Side-chain swaps in a minibinder against a Mesorhizobium nuclear transport factor 2 family protein

The starting design was a helical minibinder of 65 residues, modelled against the strands and loops of a nuclear transport factor 2 family protein from Mesorhizobium. All structures here were computed, and every effect on binding was judged from a predicted interface rather than measured.

Target sequence: MENLQRKLHMTPQECSRIVKLLEAARINDWDRFKALSDGDFANDQSMREQFDGSRLIIDYDRINLEQQFGFGVNSDGFRLITGRLVPRDDQRQHVILTIYSKNLNDGTFISVWTFHEDLDVSSI

Starting binder: MKSETTKEKILKRIKKPIENLSDEDKEEALGFEEFFDDDDDDDFFGKIFKQFIKIVKIYLKLKKQ

Here is the predicted structure of the unmutated complex.
Amino acid sequence: MENLQRKLHMTPQECSRIVKLLEAARINDWDRFKALSDGDFANDQSMREQFDGSRLIIDYDRINLEQQFGFGVNSDGFRLITGRLVPRDDQRQHVILTIYSKNLNDGTFISVWTFHEDLDVSSI
Amino acid sequence: MKSETTKEKILKRIKKPIENLSDEDKEEALGFEEFFDDDDDDDFFGKIFKQFIKIVKIYLKLKKQ
Repeated sequence: MENLQRKLHMTPQECSRIVKLLEAARINDWDRFKALSDGDFANDQSMREQFDGSRLIIDYDRINLEQQFGFGVNSDGFRLITGRLVPRDDQRQHVILTIYSKNLNDGTFISVWTFHEDLDVSSI
Repeated sequence: MKSETTKEKILKRIKKPIENLSDEDKEEALGFEEFFDDDDDDDFFGKIFKQFIKIVKIYLKLKKQ
């Protein structure tokens, strides 16, 4: 608790939602995964394909929210949360889960934006 | 007749996830760029955020063509 960066944590609501999203992925429950996103998917087929591919890669036994997730904050205090999840097969890429979180007076609005294999775009 | 370069294949792979974001969400995502610290390049999460922002920018650039 002495490191200033370690004082910045996801909220209990954010953590709880992420756990539920990953459990829905683990058990292949698309309807629940979609329902757990407060924001609508602009392209359901895109997210369904991301879900179908990504869920099979993740080593669910090694999930650690404290070590695998981080976030940036904008001027409104809203958060862009990104998780980098370890694959079961060490030769596969990590999976990126990107979540938009709006802390509102009556709760937290949590939307799933992307759920895909990590890609190196540094050369583009 | 159709040939794809390695760069074009990578661009197609990064474009698909961004299609889930509405136009409003894409604009919101870009708004996060100014709040990344330049010193975050060595930070694990800083790299991931910068790559995400770069992907959104690439997508929007391609859409204008």

Binder helix 1 ran from the target's C-terminal tail to the loop around target Ala42. Helix 2 lay over target Trp113 and the neighbouring strands, while helix 4 crossed the same sheet and returned to the tail. Each swap below is in the binder, and each mutant was compared with the working design, the best found up to that point.

The first mutant combined p.Ile48Val and p.Phe52Gln in helix 4. Ile48 had touched target Thr82, Arg84 and Ile96, and Phe52 had covered target Leu80, Thr98 and Trp113. Predicted affinity was far lower. Val48 kept its partners, but Gln52 left its patch to hydrogen-bond with target His116, so lost aromatic packing was the likelier cause.

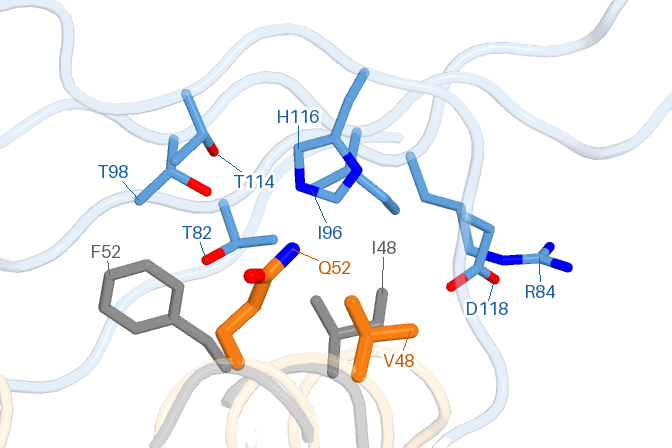
The swaps p.Phe52Gln and p.Ile48Val near target Thr82, Arg84, Thr98 and His116, with old side chains gray, new ones orange and target residues blue. In every panel, a dashed line is a polar contact in that particular model; the text goes by what most predictions agree on, which may be fewer bonds.

Next came p.Leu21Glu, p.Phe35Gln, p.Phe44Trp and p.Gln51Glu, at positions that respectively contacted target Trp113, Asn74 and Ser75, Arg84, and Val121. The set was predicted to impair binding. The pose shifted, and Glu51 lost a hydrogen bond to the target backbone while bringing negative charge close to target Asp118, a plausible source of repulsion.

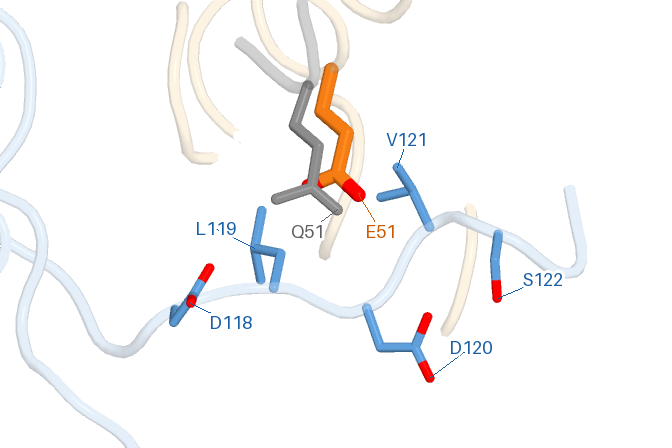
Position 51 with p.Gln51Glu, beside target residues Asp118 to Ser122.

Another mutant paired p.Phe32Gln with p.Ile55Trp. Phe32, in helix 2, had spread across target Gly72 to Asn74, Phe78 to Leu80, and Tyr100, while Ile55 rested on target Val121. Computed binding went down sharply. Trp55 additionally reached target His116 and Leu119, but Gln32 only grazed the surface that the ring had covered, which probably mattered more.

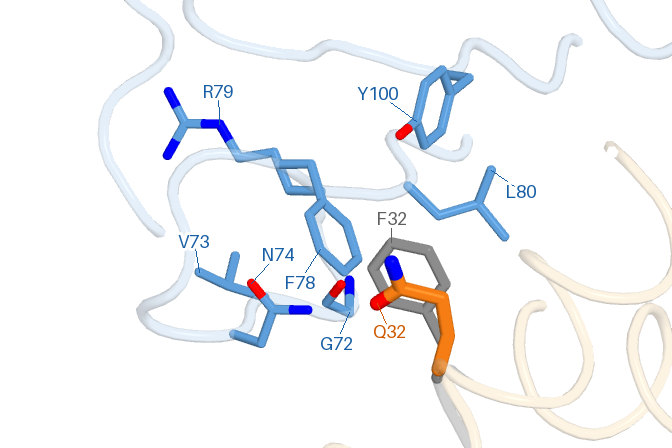
The p.Phe32Gln swap among target Gly72, Asn74, Phe78, Leu80 and Tyr100.

The swaps p.Leu11Lys, p.Asn20Gln, p.Phe44Tyr and p.Phe49His were made together. Leu11 had touched target Ile124, and Asn20 had hydrogen-bonded to the backbone of target Ala42, Val112 and Trp113. Phe44 had met target Arg84, and Phe49 target Gly70, Phe71, Leu80 and Thr82. This mutant was predicted to stabilize the complex and became the working design. The longer Gln20 added a bond to the target Ala42 backbone, Tyr44 bonded to target Arg84, and His49 to target Thr82 and the Leu80 backbone. Adding hydrogen bonds while keeping similar bulk may have helped, although no swap was tested alone.

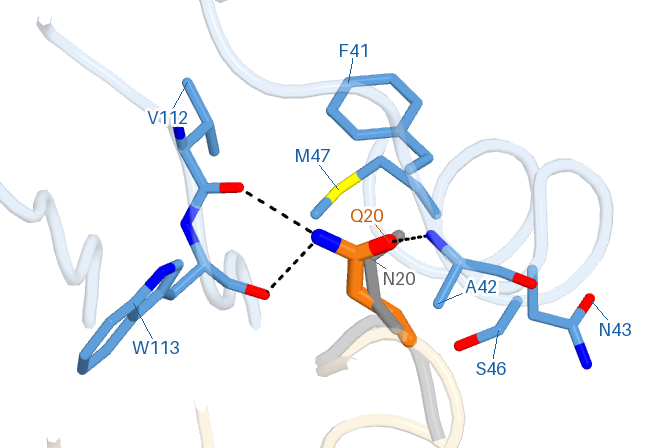
Position 20 with p.Asn20Gln, surrounded by target Phe41, Ala42, Met47, Val112 and Trp113.

On this background, p.Gln20Asn reversed one of those changes and p.Leu21Tyr altered the adjacent loop residue, which lay on target Trp113. The pair scored far below the working design. Asn20 found target Ser46 and Gln50 but lost Phe41 and Val112, and binder Asp25 lost its hydrogen bond to target Trp113. The shorter amide, the bulkier ring or both may have unsettled this region.

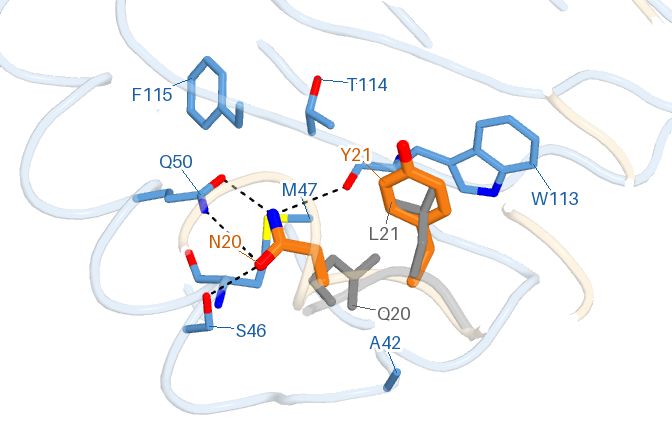
The swaps p.Gln20Asn and p.Leu21Tyr near target Ala42, Ser46, Gln50, Trp113 and Thr114.

A further mutant carried p.Ile10Val, p.Glu28Leu, p.Ala29Leu and p.Phe45Arg. Ile10 had touched target Ile124, Glu28 had hydrogen-bonded to target Asn74 and Tyr100, Ala29 had met target Trp113, and Phe45 had lain along target Gln68 to Gly70. These swaps were predicted to destabilize the complex greatly. Leucine could not make the glutamate's bonds, and Arg45 traded flat packing for a position near the like charge of target Arg6. Either could have been costly.

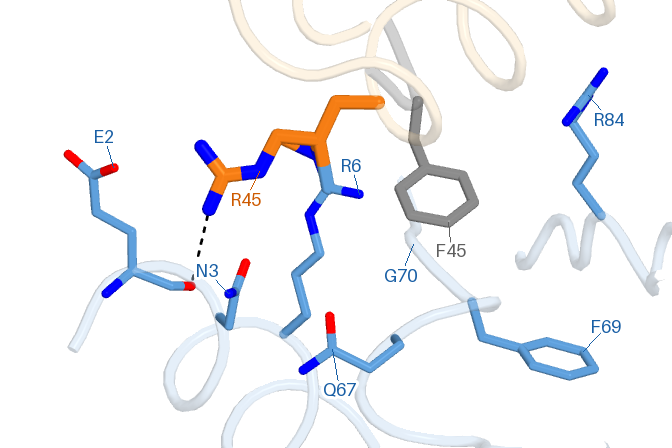
The p.Phe45Arg swap with target Arg6, Gln67, Phe69 and Gly70.

With p.Lys7Leu and p.Phe52Leu, the residues replaced were a lysine that brushed the target's tail and the ring over target Leu80, Thr98 and Trp113. Predicted affinity was lower. Leu7 made no lasting contact and Leu52 retained only target Trp113, suggesting that leucine substituted poorly for the broad ring.

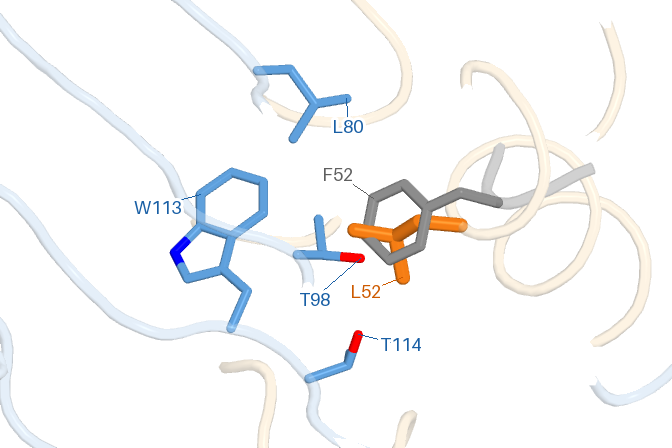
Position 52 with p.Phe52Leu, beside target Leu80, Thr98, Trp113 and Thr114.

The following mutant introduced p.Pro17Ile and p.Leu21Met. Pro17, in helix 1, had sat against target Gln50, Thr114 and His116, and Leu21 against target Trp113. Computed binding went up, and both swaps were carried forward in the working design. Ile17 kept the proline's partners and gained a backbone hydrogen bond to target Gln50, perhaps because isoleucine, unlike proline, has a backbone NH. Met21 reached target Thr114, but so had tyrosine, so that contact alone did not explain the gain.

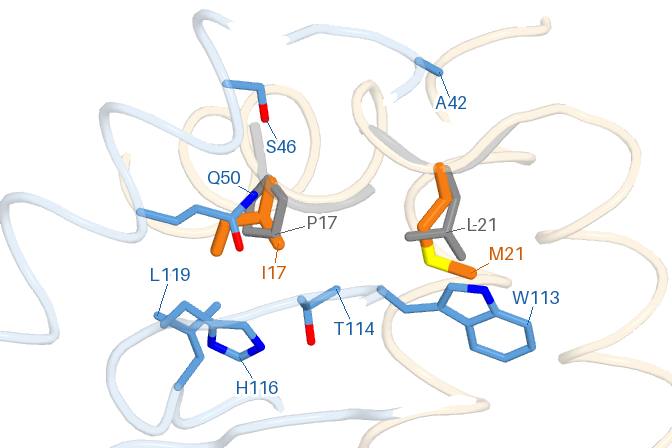
The swaps p.Pro17Ile and p.Leu21Met with target Gln50, Trp113, Thr114 and His116.

Then p.Ile17Val, p.Gln20Arg, p.Ala29Glu and p.Ile55Val were combined. They altered the contact with target Gln50, the bonds to the target backbone around Ala42 and Trp113, and the packing on target Trp113 and Val121. The combination was predicted to impair binding severely. The binder could not be placed reliably, leaving no contacts to interpret, though a long, charged arginine might have fitted poorly where glutamine had sat.

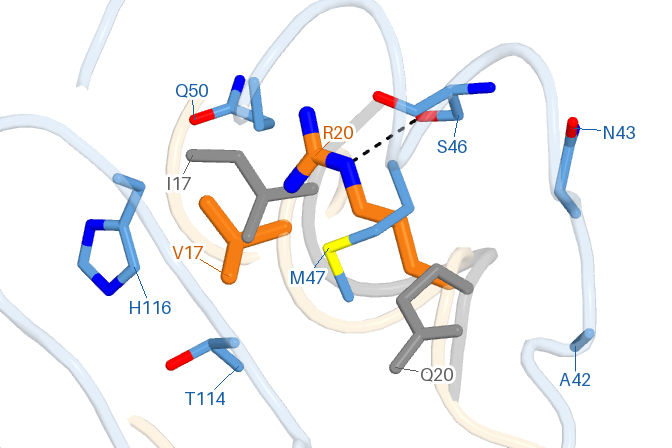
The swaps p.Gln20Arg and p.Ile17Val with target Ala42, Met47, Gln50 and Thr114.

In the mutant with p.Lys7Leu, p.Ala29Tyr, p.Asp40Gln and p.Ile58Trp, the old residues had respectively touched target Ser123, Trp113, Asn3, and Val121 and Ile124. It scored below the working design. Tyr29 extended to target Leu80, but the other new residues held no consistent contact, and losses at the target's two ends may have outweighed the added packing.

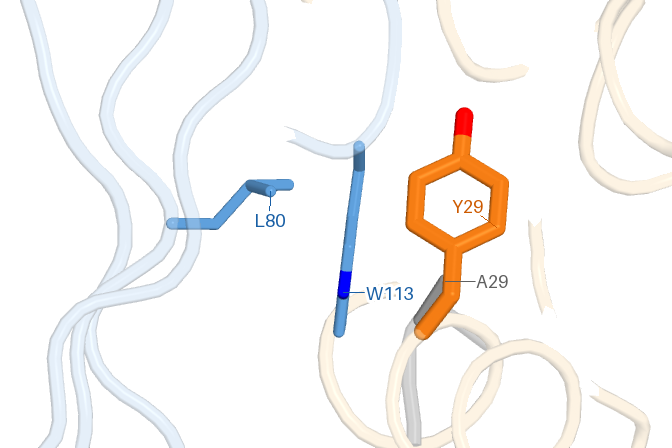
The p.Ala29Tyr swap beside target Leu80 and Trp113.

The pair p.Phe32Pro and p.Gln51Met replaced the broadly packed ring of helix 2 and a glutamine now hydrogen-bonded to target Asp118 and the Leu119 backbone. Computed binding went down. Pro32 touched only target Ser75, and Met51 met target Ile96 without those bonds. Both losses probably counted, and proline may also have strained the helix.

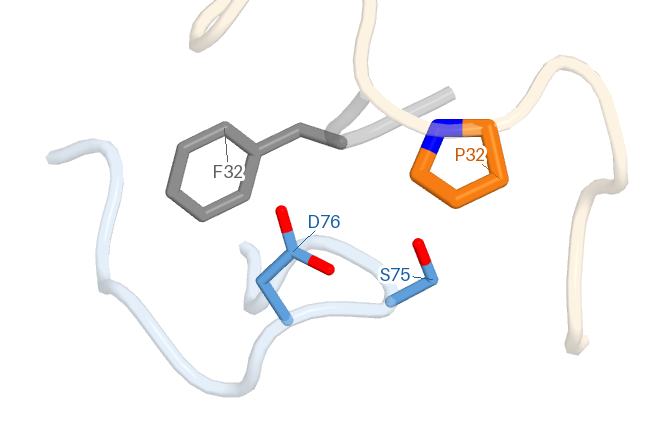
The p.Phe32Pro swap near target Ser75 and Asp76, with the old binder overlaid on the new pose.

Another set comprised p.Met21Phe, p.Phe32Gln, p.Phe45Tyr and p.Phe52Ile. Met21 had touched target Trp113 and Thr114, and the three phenylalanines had lain on the target's sheet. Predicted affinity was much lower. Phe21 kept its partners and Tyr45 added bonds to the backbone of target Gln67 and Gln68. However, Gln32 retained only target Asn74 and Leu80, and Ile52 scarcely reached the surface, again pointing to the rings at 32 and 52.

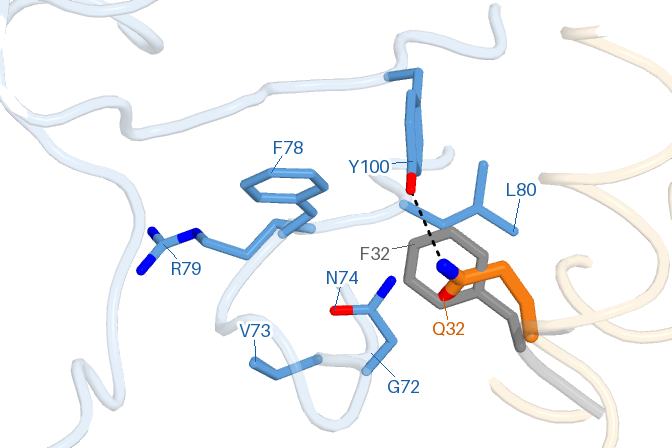
Position 32 with p.Phe32Gln, near target Asn74, Phe78, Leu80 and Tyr100.

The swaps p.Lys11Phe and p.Phe36Asn changed a lysine that skimmed target Ile124 and a loop residue resting on target Leu80. Together they were predicted to destabilize the complex. Phe11 settled onto target Ile124, but Asn36 disengaged and binder Arg13 lost its salt bridge to target Glu117. Reduced hydrophobic cover over target Leu80 was one possible cause.

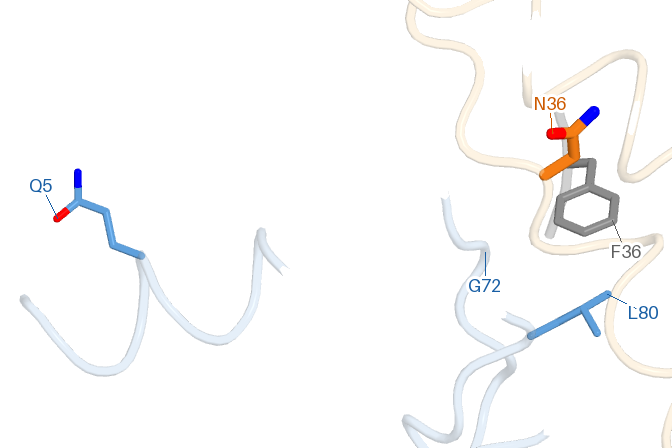
The p.Phe36Asn swap with target Gln5, Gly72 and Leu80.

Next, p.Ile10Val and p.Phe35Tyr altered the residues lying on target Ile124 and on target Asn74 and Ser75. Predicted affinity was essentially unchanged, and neither swap was kept. Both residues retained their partners, and the new hydrogen bond from Tyr35 to target Ser75 brought no evident net benefit, perhaps because water could serve equally well there.

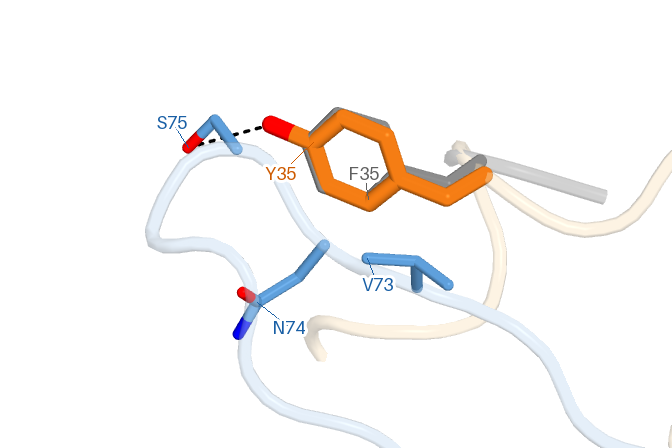
Position 35 with p.Phe35Tyr, beside target Val73, Asn74 and Ser75.

A mutant with p.Ile10Arg, p.Gln20Asn, p.Phe36Gln and p.Asp43Arg revisited the contacts with target Ile124, the Ala42 region and Leu80, and replaced an aspartate that grazed target Gln5. It was predicted to impair binding. Arg10 bonded to the backbone of target Asp120, but Asn20 again missed target Val112, and Gln36 and Arg43 had no stable partner. This was consistent with the earlier losses at positions 20 and 36.

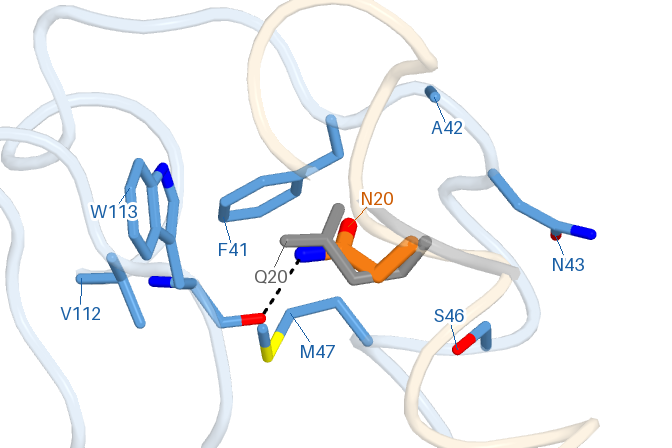
The p.Gln20Asn swap among target Phe41, Ala42, Ser46, Val112 and Trp113.

The swaps p.Glu19Asp, p.Phe45Tyr, p.Phe52Leu and p.Ile55Thr removed a glutamate hydrogen-bonded to target Asn43, two rings on the sheet and an isoleucine on target Val121. The mutant scored below the working design. Asp19 and Thr55 barely reached their partners, and Tyr45 lost target Gln68. Leu52 kept the ring's partners this time, so the shortened side chains at 19 and 55 may have shared responsibility.

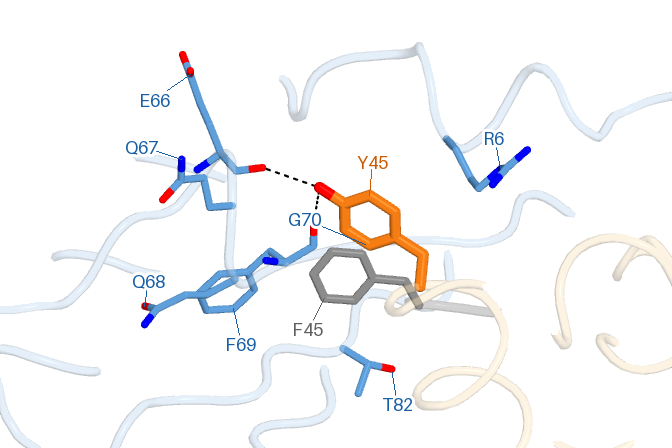
Position 45 with p.Phe45Tyr, near target Gln67, Gln68, Phe69 and Gly70.

The best design overall carried p.Leu11Lys, p.Pro17Ile, p.Asn20Gln, p.Leu21Met, p.Phe44Tyr and p.Phe49His. Its predicted affinity was far higher than that of the starting design, and its interface was modelled with confidence.

Final binder: MKSETTKEKIKKRIKKIIEQMSDEDKEEALGFEEFFDDDDDDDYFGKIHKQFIKIVKIYLKLKKQ

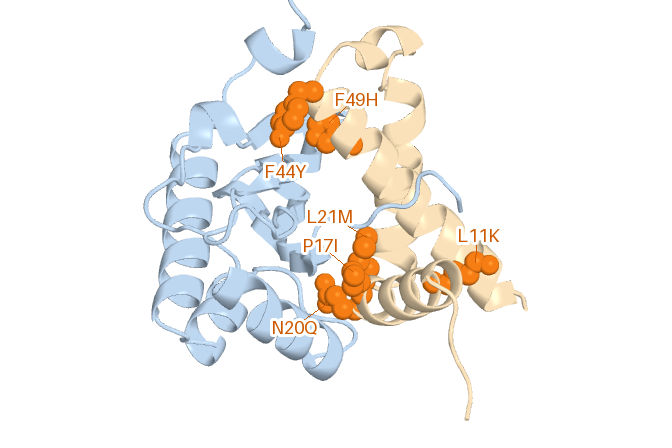
The whole final complex, with the target pale blue, the binder pale orange and side chains that differ from the start as orange spheres.

The predictions favored a binder that covered the target's sheet with aromatic rings and met the surrounding polar groups with hydrogen bonds, although swaps were always made in groups, so individual roles remain inferences. The best-supported positions were binder Phe32 and Phe52, on either side of target Leu80, and Gln20, reaching the backbone of target Ala42, Val112 and Trp113. Every replacement of these belonged to a mutant with lower predicted affinity. Phenylalanine was also favored at 36 and 45, and hydrophobic Ile17 and Met21 near target Thr114. Binder Glu28, Tyr44, His49 and Gln51 supplied hydrogen bonds, while positions 10 and 35 tolerated conservative changes. The predictions argued against small or polar replacements for the central rings, shortening Gln20, and placing negative charge near target Asp118 or positive charge near target Arg6.